Interviewer: The target is a carbohydrate binding protein from Saprospira: MKNLVLLLFCSLSLQLFAQNKENLINNGQFRNSLDGWEILLSNGSPGIKAQILSEEADYKKFGLADNFVGTSFVEIDENSSIRQDVELKSIEPHSLVFAYAPRPNAGDKQLIVKVDGRAVWTTTLGNQDALGRFQYKAIKLMPEEKSAQISFYVVSLSGKKDQGVFIADIFLNEEPLVDLYMIDKH

The starting minibinder is: LADRELIMDLDGFVFKIYKPEFSTTDNTVKLDAEITNPDGGVRDTIFEADLSDEDMAELKALL

Co-folded model of the target and the binder:
Amino acid sequence: MKNLVLLLFCSLSLQLFAQNKENLINNGQFRNSLDGWEILLSNGSPGIKAQILSEEADYKKFGLADNFVGTSFVEIDENSSIRQDVELKSIEPHSLVFAYAPRPNAGDKQLIVKVDGRAVWTTTLGNQDALGRFQYKAIKLMPEEKSAQISFYVVSLSGKKDQGVFIADIFLNEEPLVDLYMIDKH
Amino acid sequence: LADRELIMDLDGFVFKIYKPEFSTTDNTVKLDAEITNPDGGVRDTIFEADLSDEDMAELKALL
């Protein structure tokens, strides 16, 4: 049996039956507004709210693909963040997965993911990164305690300060998050 | 053989993963993926992951 651990964030073993792990992030898909999230705003921020892609006009406004209808997401703009205190099952390695996309023509933005106040991943996003879709990122976390504060923070480097980075589909659980299958095509 | 599919299931979000693109400066890999939501919506995405040196070598050996 080939071990496809590379896609499962470490030397994870391939398992034959799927294991669906519950999300340790409360309301990570933003289906209940921002319940469970603490919102931190800079002066002048228009606020952070959950938004749902519902029509083609919304796709064009946000520069996202037409088949994202029903996706709930937030836009985090200048020096603002959302964060959540989570209880972990263990101090074993965990994976944090999330979707992100820059707003087109908003200028350059920096997305900073923090755990317990420390940046664990950052990226700079410009209009060249507005690809019409969300991208997913997986970050390996090495907890020191059975608790963690997860934060998504955005810095506007240029351009429109009231436009930022879209965030969606936030997941957290112990590694491995998923079972990996090799499916032969014959 | 070469047409094998890698499937990842995150709380009902199913990623069908293919075609890696490796970073030249660190141990990141970008994977073209098709994601199916729990409600049946389907879209294409790029899934990016940081790998250990061992995991990176293992992935490259499979390709």

Designer: All the structures and binding effects I describe are computed predictions, not experimental measurements.

Interviewer: The binder's Phe13 rests against the target's Gln29, Asp169 and Phe171. Should I worry that Phe13→Arg might wreck binding?

Designer: No, predicted binding stays about the same, so the start remains the incumbent, our best so far. The arginine loses the target's Gln29 and Phe171 but forms a salt bridge with Asp169, which may compensate.

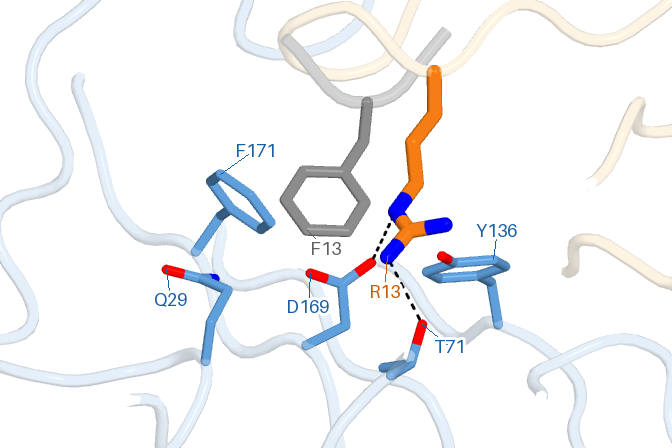
Phe13→Arg, with the old side chain gray, the new one orange, and target residues including Gln29, Asp169 and Phe171 blue. Each close-up shows one of several predicted models, with close polar atoms joined by dashes; the description keeps to bonds found in a majority of the models.

Interviewer: Does Asp9→Lys/Arg43→His hurt binding? The binder's Asp9, in strand 1, only grazes the target. Its Arg43, in strand 4, touches the target's Asn67 and Phe68, hydrogen-bonds to Tyr136 and forms a salt bridge with Asp169.

Designer: No, modelled binding is essentially unchanged, and the incumbent stays. The binder shifts, and its Lys9 engages the target's Asp179 backbone and Tyr181. The histidine keeps the target's Asn67 and Phe68 but loses Tyr136 and Asp169. A gain and a loss may be cancelling.

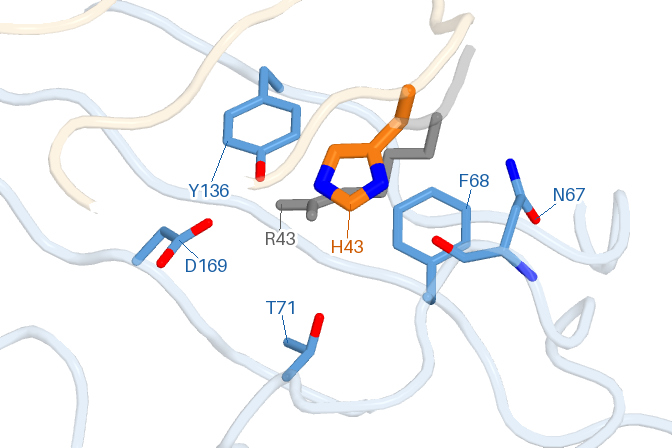
Arg43→His beside the target's Asn67, Phe68, Tyr136 and Asp169.

Interviewer: The binder's Glu48, in strand 4, pairs backbones with the target's Tyr136 and Ala138 and forms a salt bridge with Lys137. Is Glu48→Ser a gain-of-binding variant?

Designer: No, it is predicted to lose binding and is dropped. Its placement is too uncertain to describe contacts, but short, neutral serine cannot make that salt bridge, a plausible cause.

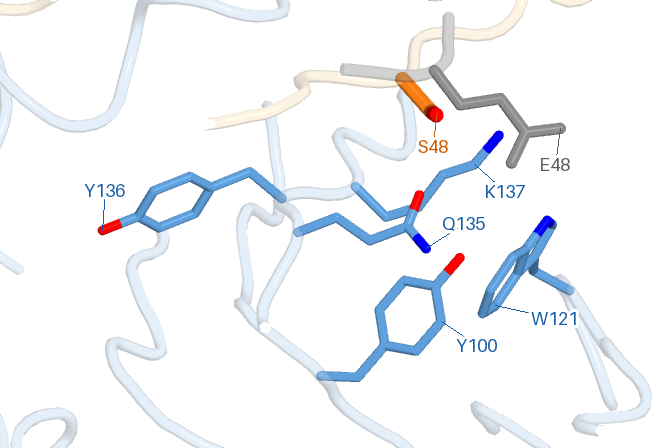
Glu48→Ser near the target's Trp121, Tyr136 and Lys137.

Interviewer: Does Asp9→Lys alone strengthen or weaken the complex? The aspartate merely brushes the target's Asn20, Leu177, Val178 and Asp179.

Designer: It greatly strengthens the predicted complex and becomes the incumbent. The binder repositions, with Lys9 pairing backbones with the target's Asp179 and lying against Tyr181. The binder's Phe13 also gains the target's Val97 and Tyr136. Removing a negative charge near Asp179 probably helps the strands meet. This also suggests that Arg43→His erased the benefit earlier.

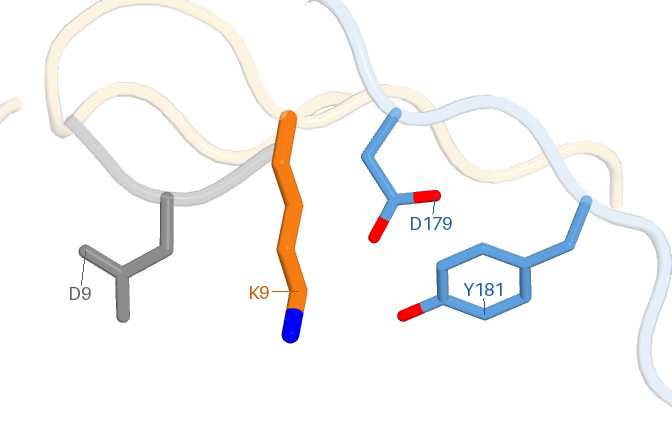
Asp9→Lys by the target's Asp179 and Tyr181, with the old binder laid onto the new pose.

Interviewer: The binder's loop residue Asp11 now touches the target's Pro176. Is Asp11→Ala worth synthesizing for tighter binding?

Designer: Likely yes: predicted binding improves, and it joins Lys9 in the incumbent. The alanine's backbone hydrogen-bonds to the target's Asn173, and the binder's Asn37 reaches the target's Phe171. A small, uncharged residue may let the loop settle more easily.

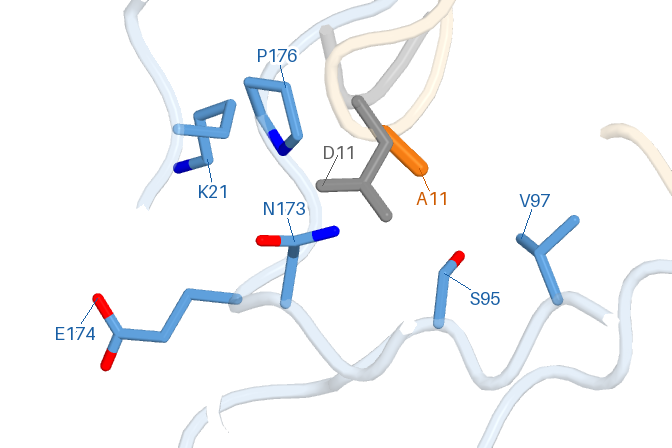
Asp11→Ala near the target's Asn173, Glu174 and Pro176.

Interviewer: The binder's Phe13, in strand 2, now sits against the target's Val97, Tyr136 and Phe171. I'm worried about Phe13→Lys. Should I be?

Designer: Yes, binding is predicted to worsen sharply, so phenylalanine stays. The binder shifts, and lysine trades that hydrophobic patch for a salt bridge with the target's Asp169. Arginine was tolerated here, but in the starting design, where the ring had yet to engage Val97 and Tyr136 and perhaps had less to lose.

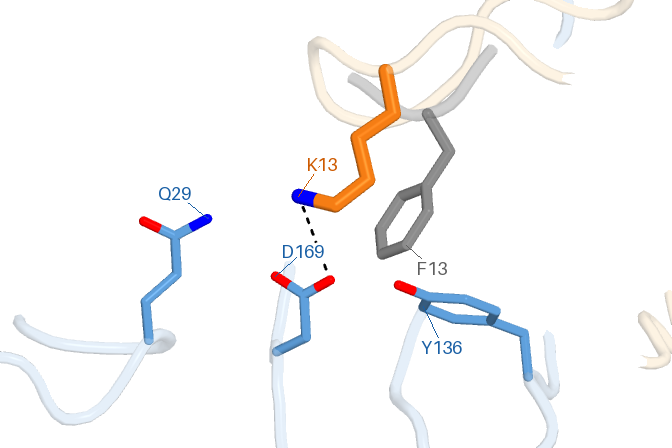
Phe13→Lys by the target's Gln29, Tyr136 and Asp169, with the old binder laid onto the new pose.

Interviewer: Does Pro38→Met hurt? That binder loop proline leans on the target's Phe171.

Designer: Yes, it badly hurts predicted binding and is discarded. Methionine still touches Phe171, but the binder's Asn37 loses that ring, and its Ala11 loses the bond to the target's Asn173. Proline's rigidity probably holds the loop in shape.

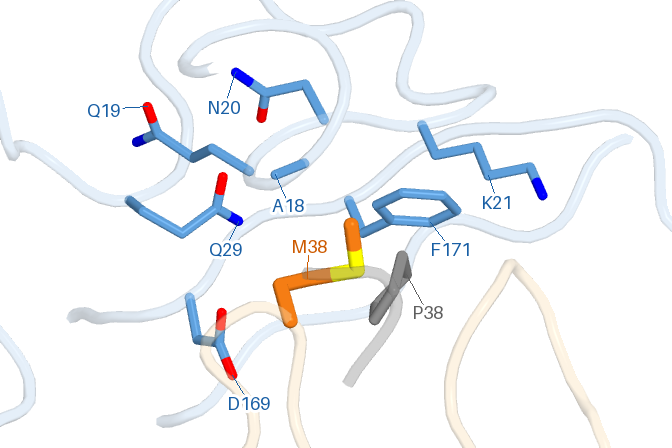
Pro38→Met near the target's Gln29, Asp169 and Phe171.

Interviewer: Does Glu5→Ile/Asp55→Thr count as a gain? The binder's Glu5, in strand 1, pairs backbones with the target's Ile183 and touches Lys185. The binder's helix residue Asp55 meets the target's Val178.

Designer: No, it loses binding in the model, and neither replacement is kept. Those contacts survive, while isoleucine adds packing against the target's Ile183 and threonine against Leu180. Weaker attraction to the target's Lys185 or lost contacts elsewhere might outweigh that, but neither replacement can be blamed individually.

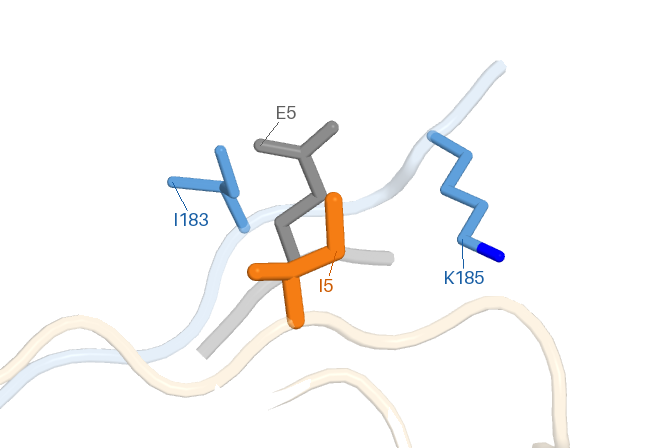
Glu5→Ile beside the target's Ile183 and Lys185.

Interviewer: The binder's Arg4, in strand 1, lies along the target's Met182 and forms a salt bridge with Asp184. Does Arg4→Ile strengthen or weaken the complex?

Designer: It weakens the modelled complex severely, so arginine stays. Isoleucine keeps Met182 but loses the salt bridge, and some distant contacts go too. Hydrophobic contact alone seems insufficient here.

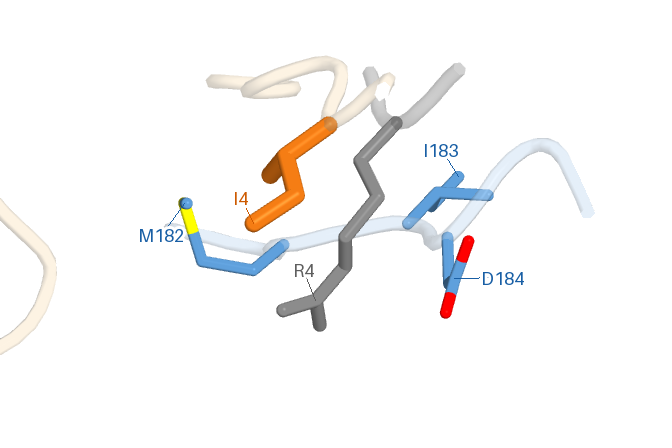
Arg4→Ile beside the target's Met182, Ile183 and Asp184.

Interviewer: The binder's Thr45, in strand 4, touches the target's Phe68 and Tyr136 and hydrogen-bonds to the Phe134 backbone. Is Thr45→Leu worth making?

Designer: No, it is expected to bind far worse, and the incumbent holds. Leucine meets the same rings but has no hydroxyl for that bond. The binder's Arg43 also loses the target's Tyr136 and Asp169, so the extra bulk may displace it.

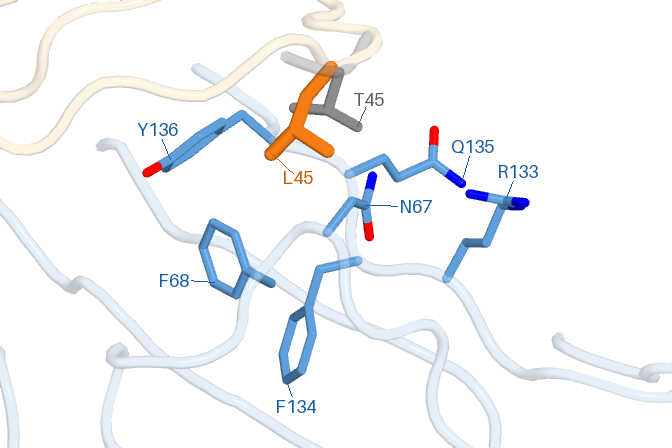
Thr45→Leu among the target's Phe68, Phe134 and Tyr136.

Interviewer: On the same binder strand, Phe47 covers the target's Val97, Tyr136 and Ala138. Should I fear Phe47→Leu?

Designer: Yes, predicted binding falls steeply, so it is dropped. Leucine retains only Tyr136. The binder's Leu10 and Ala11 pick up the target's Val97, but apparently cannot substitute for a broad aromatic ring.

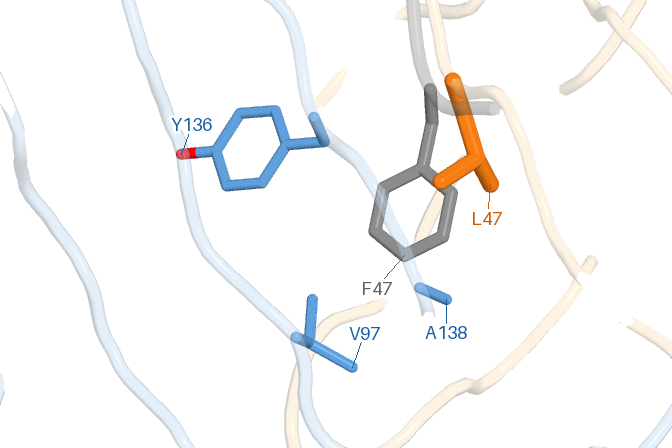
Phe47→Leu with the target's Val97, Tyr136 and Ala138.

Interviewer: Leu62, in the binder's helix, contacts the target's Leu180. Does Leu62→Arg hurt?

Designer: No, computed binding is essentially unchanged, and the incumbent keeps leucine. Arginine still lies against Leu180 and hydrogen-bonds to its backbone. Its long carbon stem probably stands in for leucine.

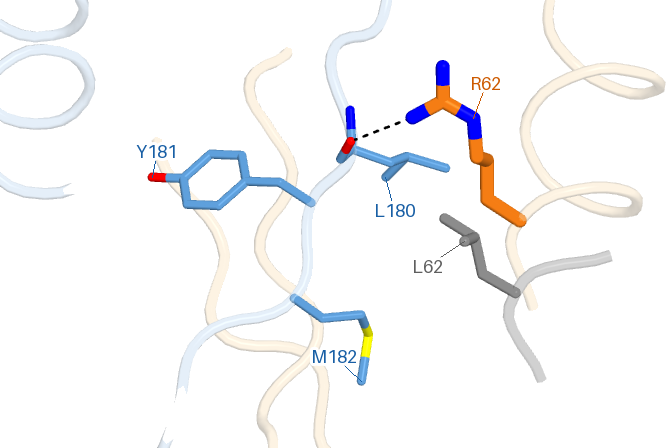
Leu62→Arg beside the target's Leu180, Tyr181 and Met182.

Interviewer: Is Thr36→Leu/Asn37→Tyr, in binder strand 3, a gain-of-binding variant? The threonine skims the target's Ala18, while the asparagine hydrogen-bonds to Asp169 and touches Phe171.

Designer: No, the predicted loss is large, and both are discarded. Leucine finds no consistent contact, and tyrosine only brushes the target's Tyr136. The binder's Pro38 and Asp39 lose the target's Phe171 and Arg31, respectively. Tyrosine may be too bulky for asparagine's niche, though this design cannot separate the replacements.

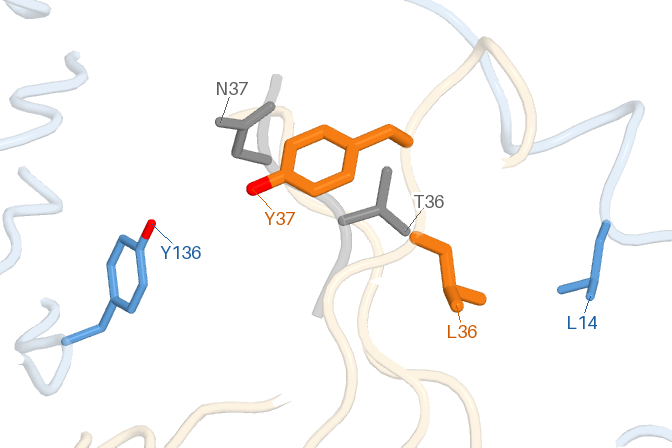
Thr36→Leu/Asn37→Tyr with the target's Leu14 and Tyr136, the old binder laid onto the new pose.

Interviewer: Does Asp39→Glu/Ala49→Val strengthen or weaken the complex? The binder's loop residue Asp39 forms a salt bridge with the target's Arg31 and touches Phe171. Ala49, in binder strand 4, hardly reaches the target's Ala138.

Designer: It strengthens the predicted complex, and both enter the incumbent. Glutamate keeps the old contacts and adds the target's Gln29, while valine settles against Ala138. Extra reach may help at either position, but the credit belongs to the pair.

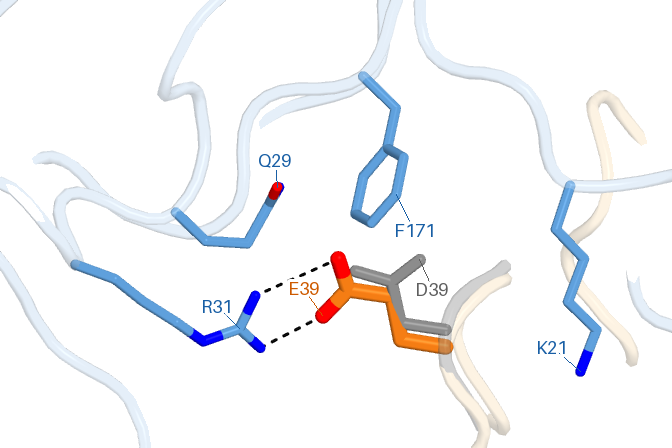
Asp39→Glu near the target's Gln29, Arg31 and Phe171.

Interviewer: Is Gly41→Arg/Glu58→Lys worth synthesizing? Gly41, in binder strand 4, has no lasting target contact, and the binder's helix residue Glu58 touches the target's Leu180.

Designer: Probably not; predicted binding looks unchanged, so the incumbent stays. Lysine keeps Leu180. The new arginine hydrogen-bonds to the target's Gly70 backbone but approaches the like-charged Arg31, and the binder's Arg4 loses its salt bridge. These effects may balance.

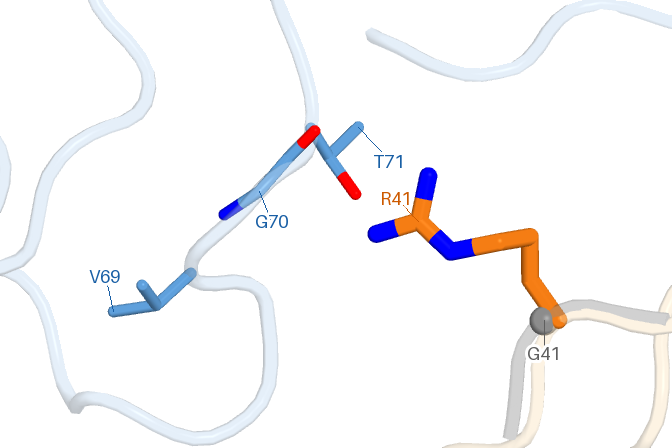
Gly41→Arg beside the target's Val69, Gly70 and Thr71.

Interviewer: Which design comes out best overall?

Designer: The one carrying Asp9→Lys/Asp11→Ala/Asp39→Glu/Ala49→Val, predicted to bind far better than the start: LADRELIMKLAGFVFKIYKPEFSTTDNTVKLDAEITNPEGGVRDTIFEVDLSDEDMAELKALL

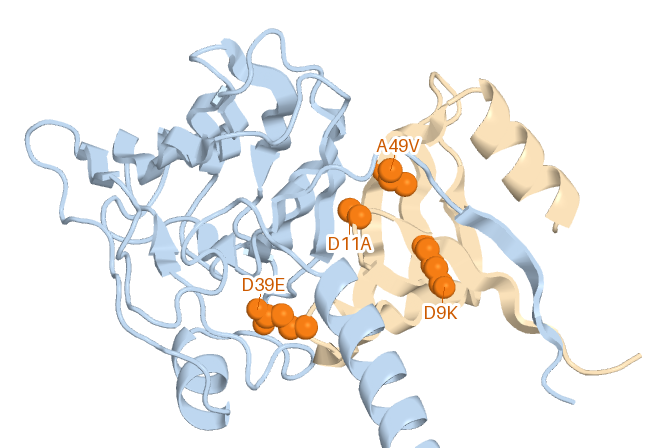
The final complex, target pale blue and binder pale orange, with side chains that differ from the start as orange spheres.

Interviewer: What does this target want from a binder?

Designer: The predictions favor backbone pairing along its exposed strand edges: binder strand 1 with the target's Asp179 to Lys185, and strand 4 with Tyr136 and Ala138. On the binder, they favor arginine at 4 and lysine at 9 facing acidic target residues, and glutamate at 39 and 48 facing basic ones.

They also favor the binder's Phe13 and Phe47 over the hydrophobic patch around the target's Val97 and Tyr136. Around that core, the binder's Arg43, Thr45 and probably Asn37 supply specific polar bonds. Small Ala11 and rigid Pro38 suit the binder's loops, and its Val49 is favored together with Glu39.

The predictions argue against shrinking the ring at binder position 47, putting lysine at 13, giving up the proline, or trading salt bridges and hydrogen bonds for hydrophobic bulk. Binder positions 41, 58 and 62 appear to tolerate positive charge, but with no expected gain.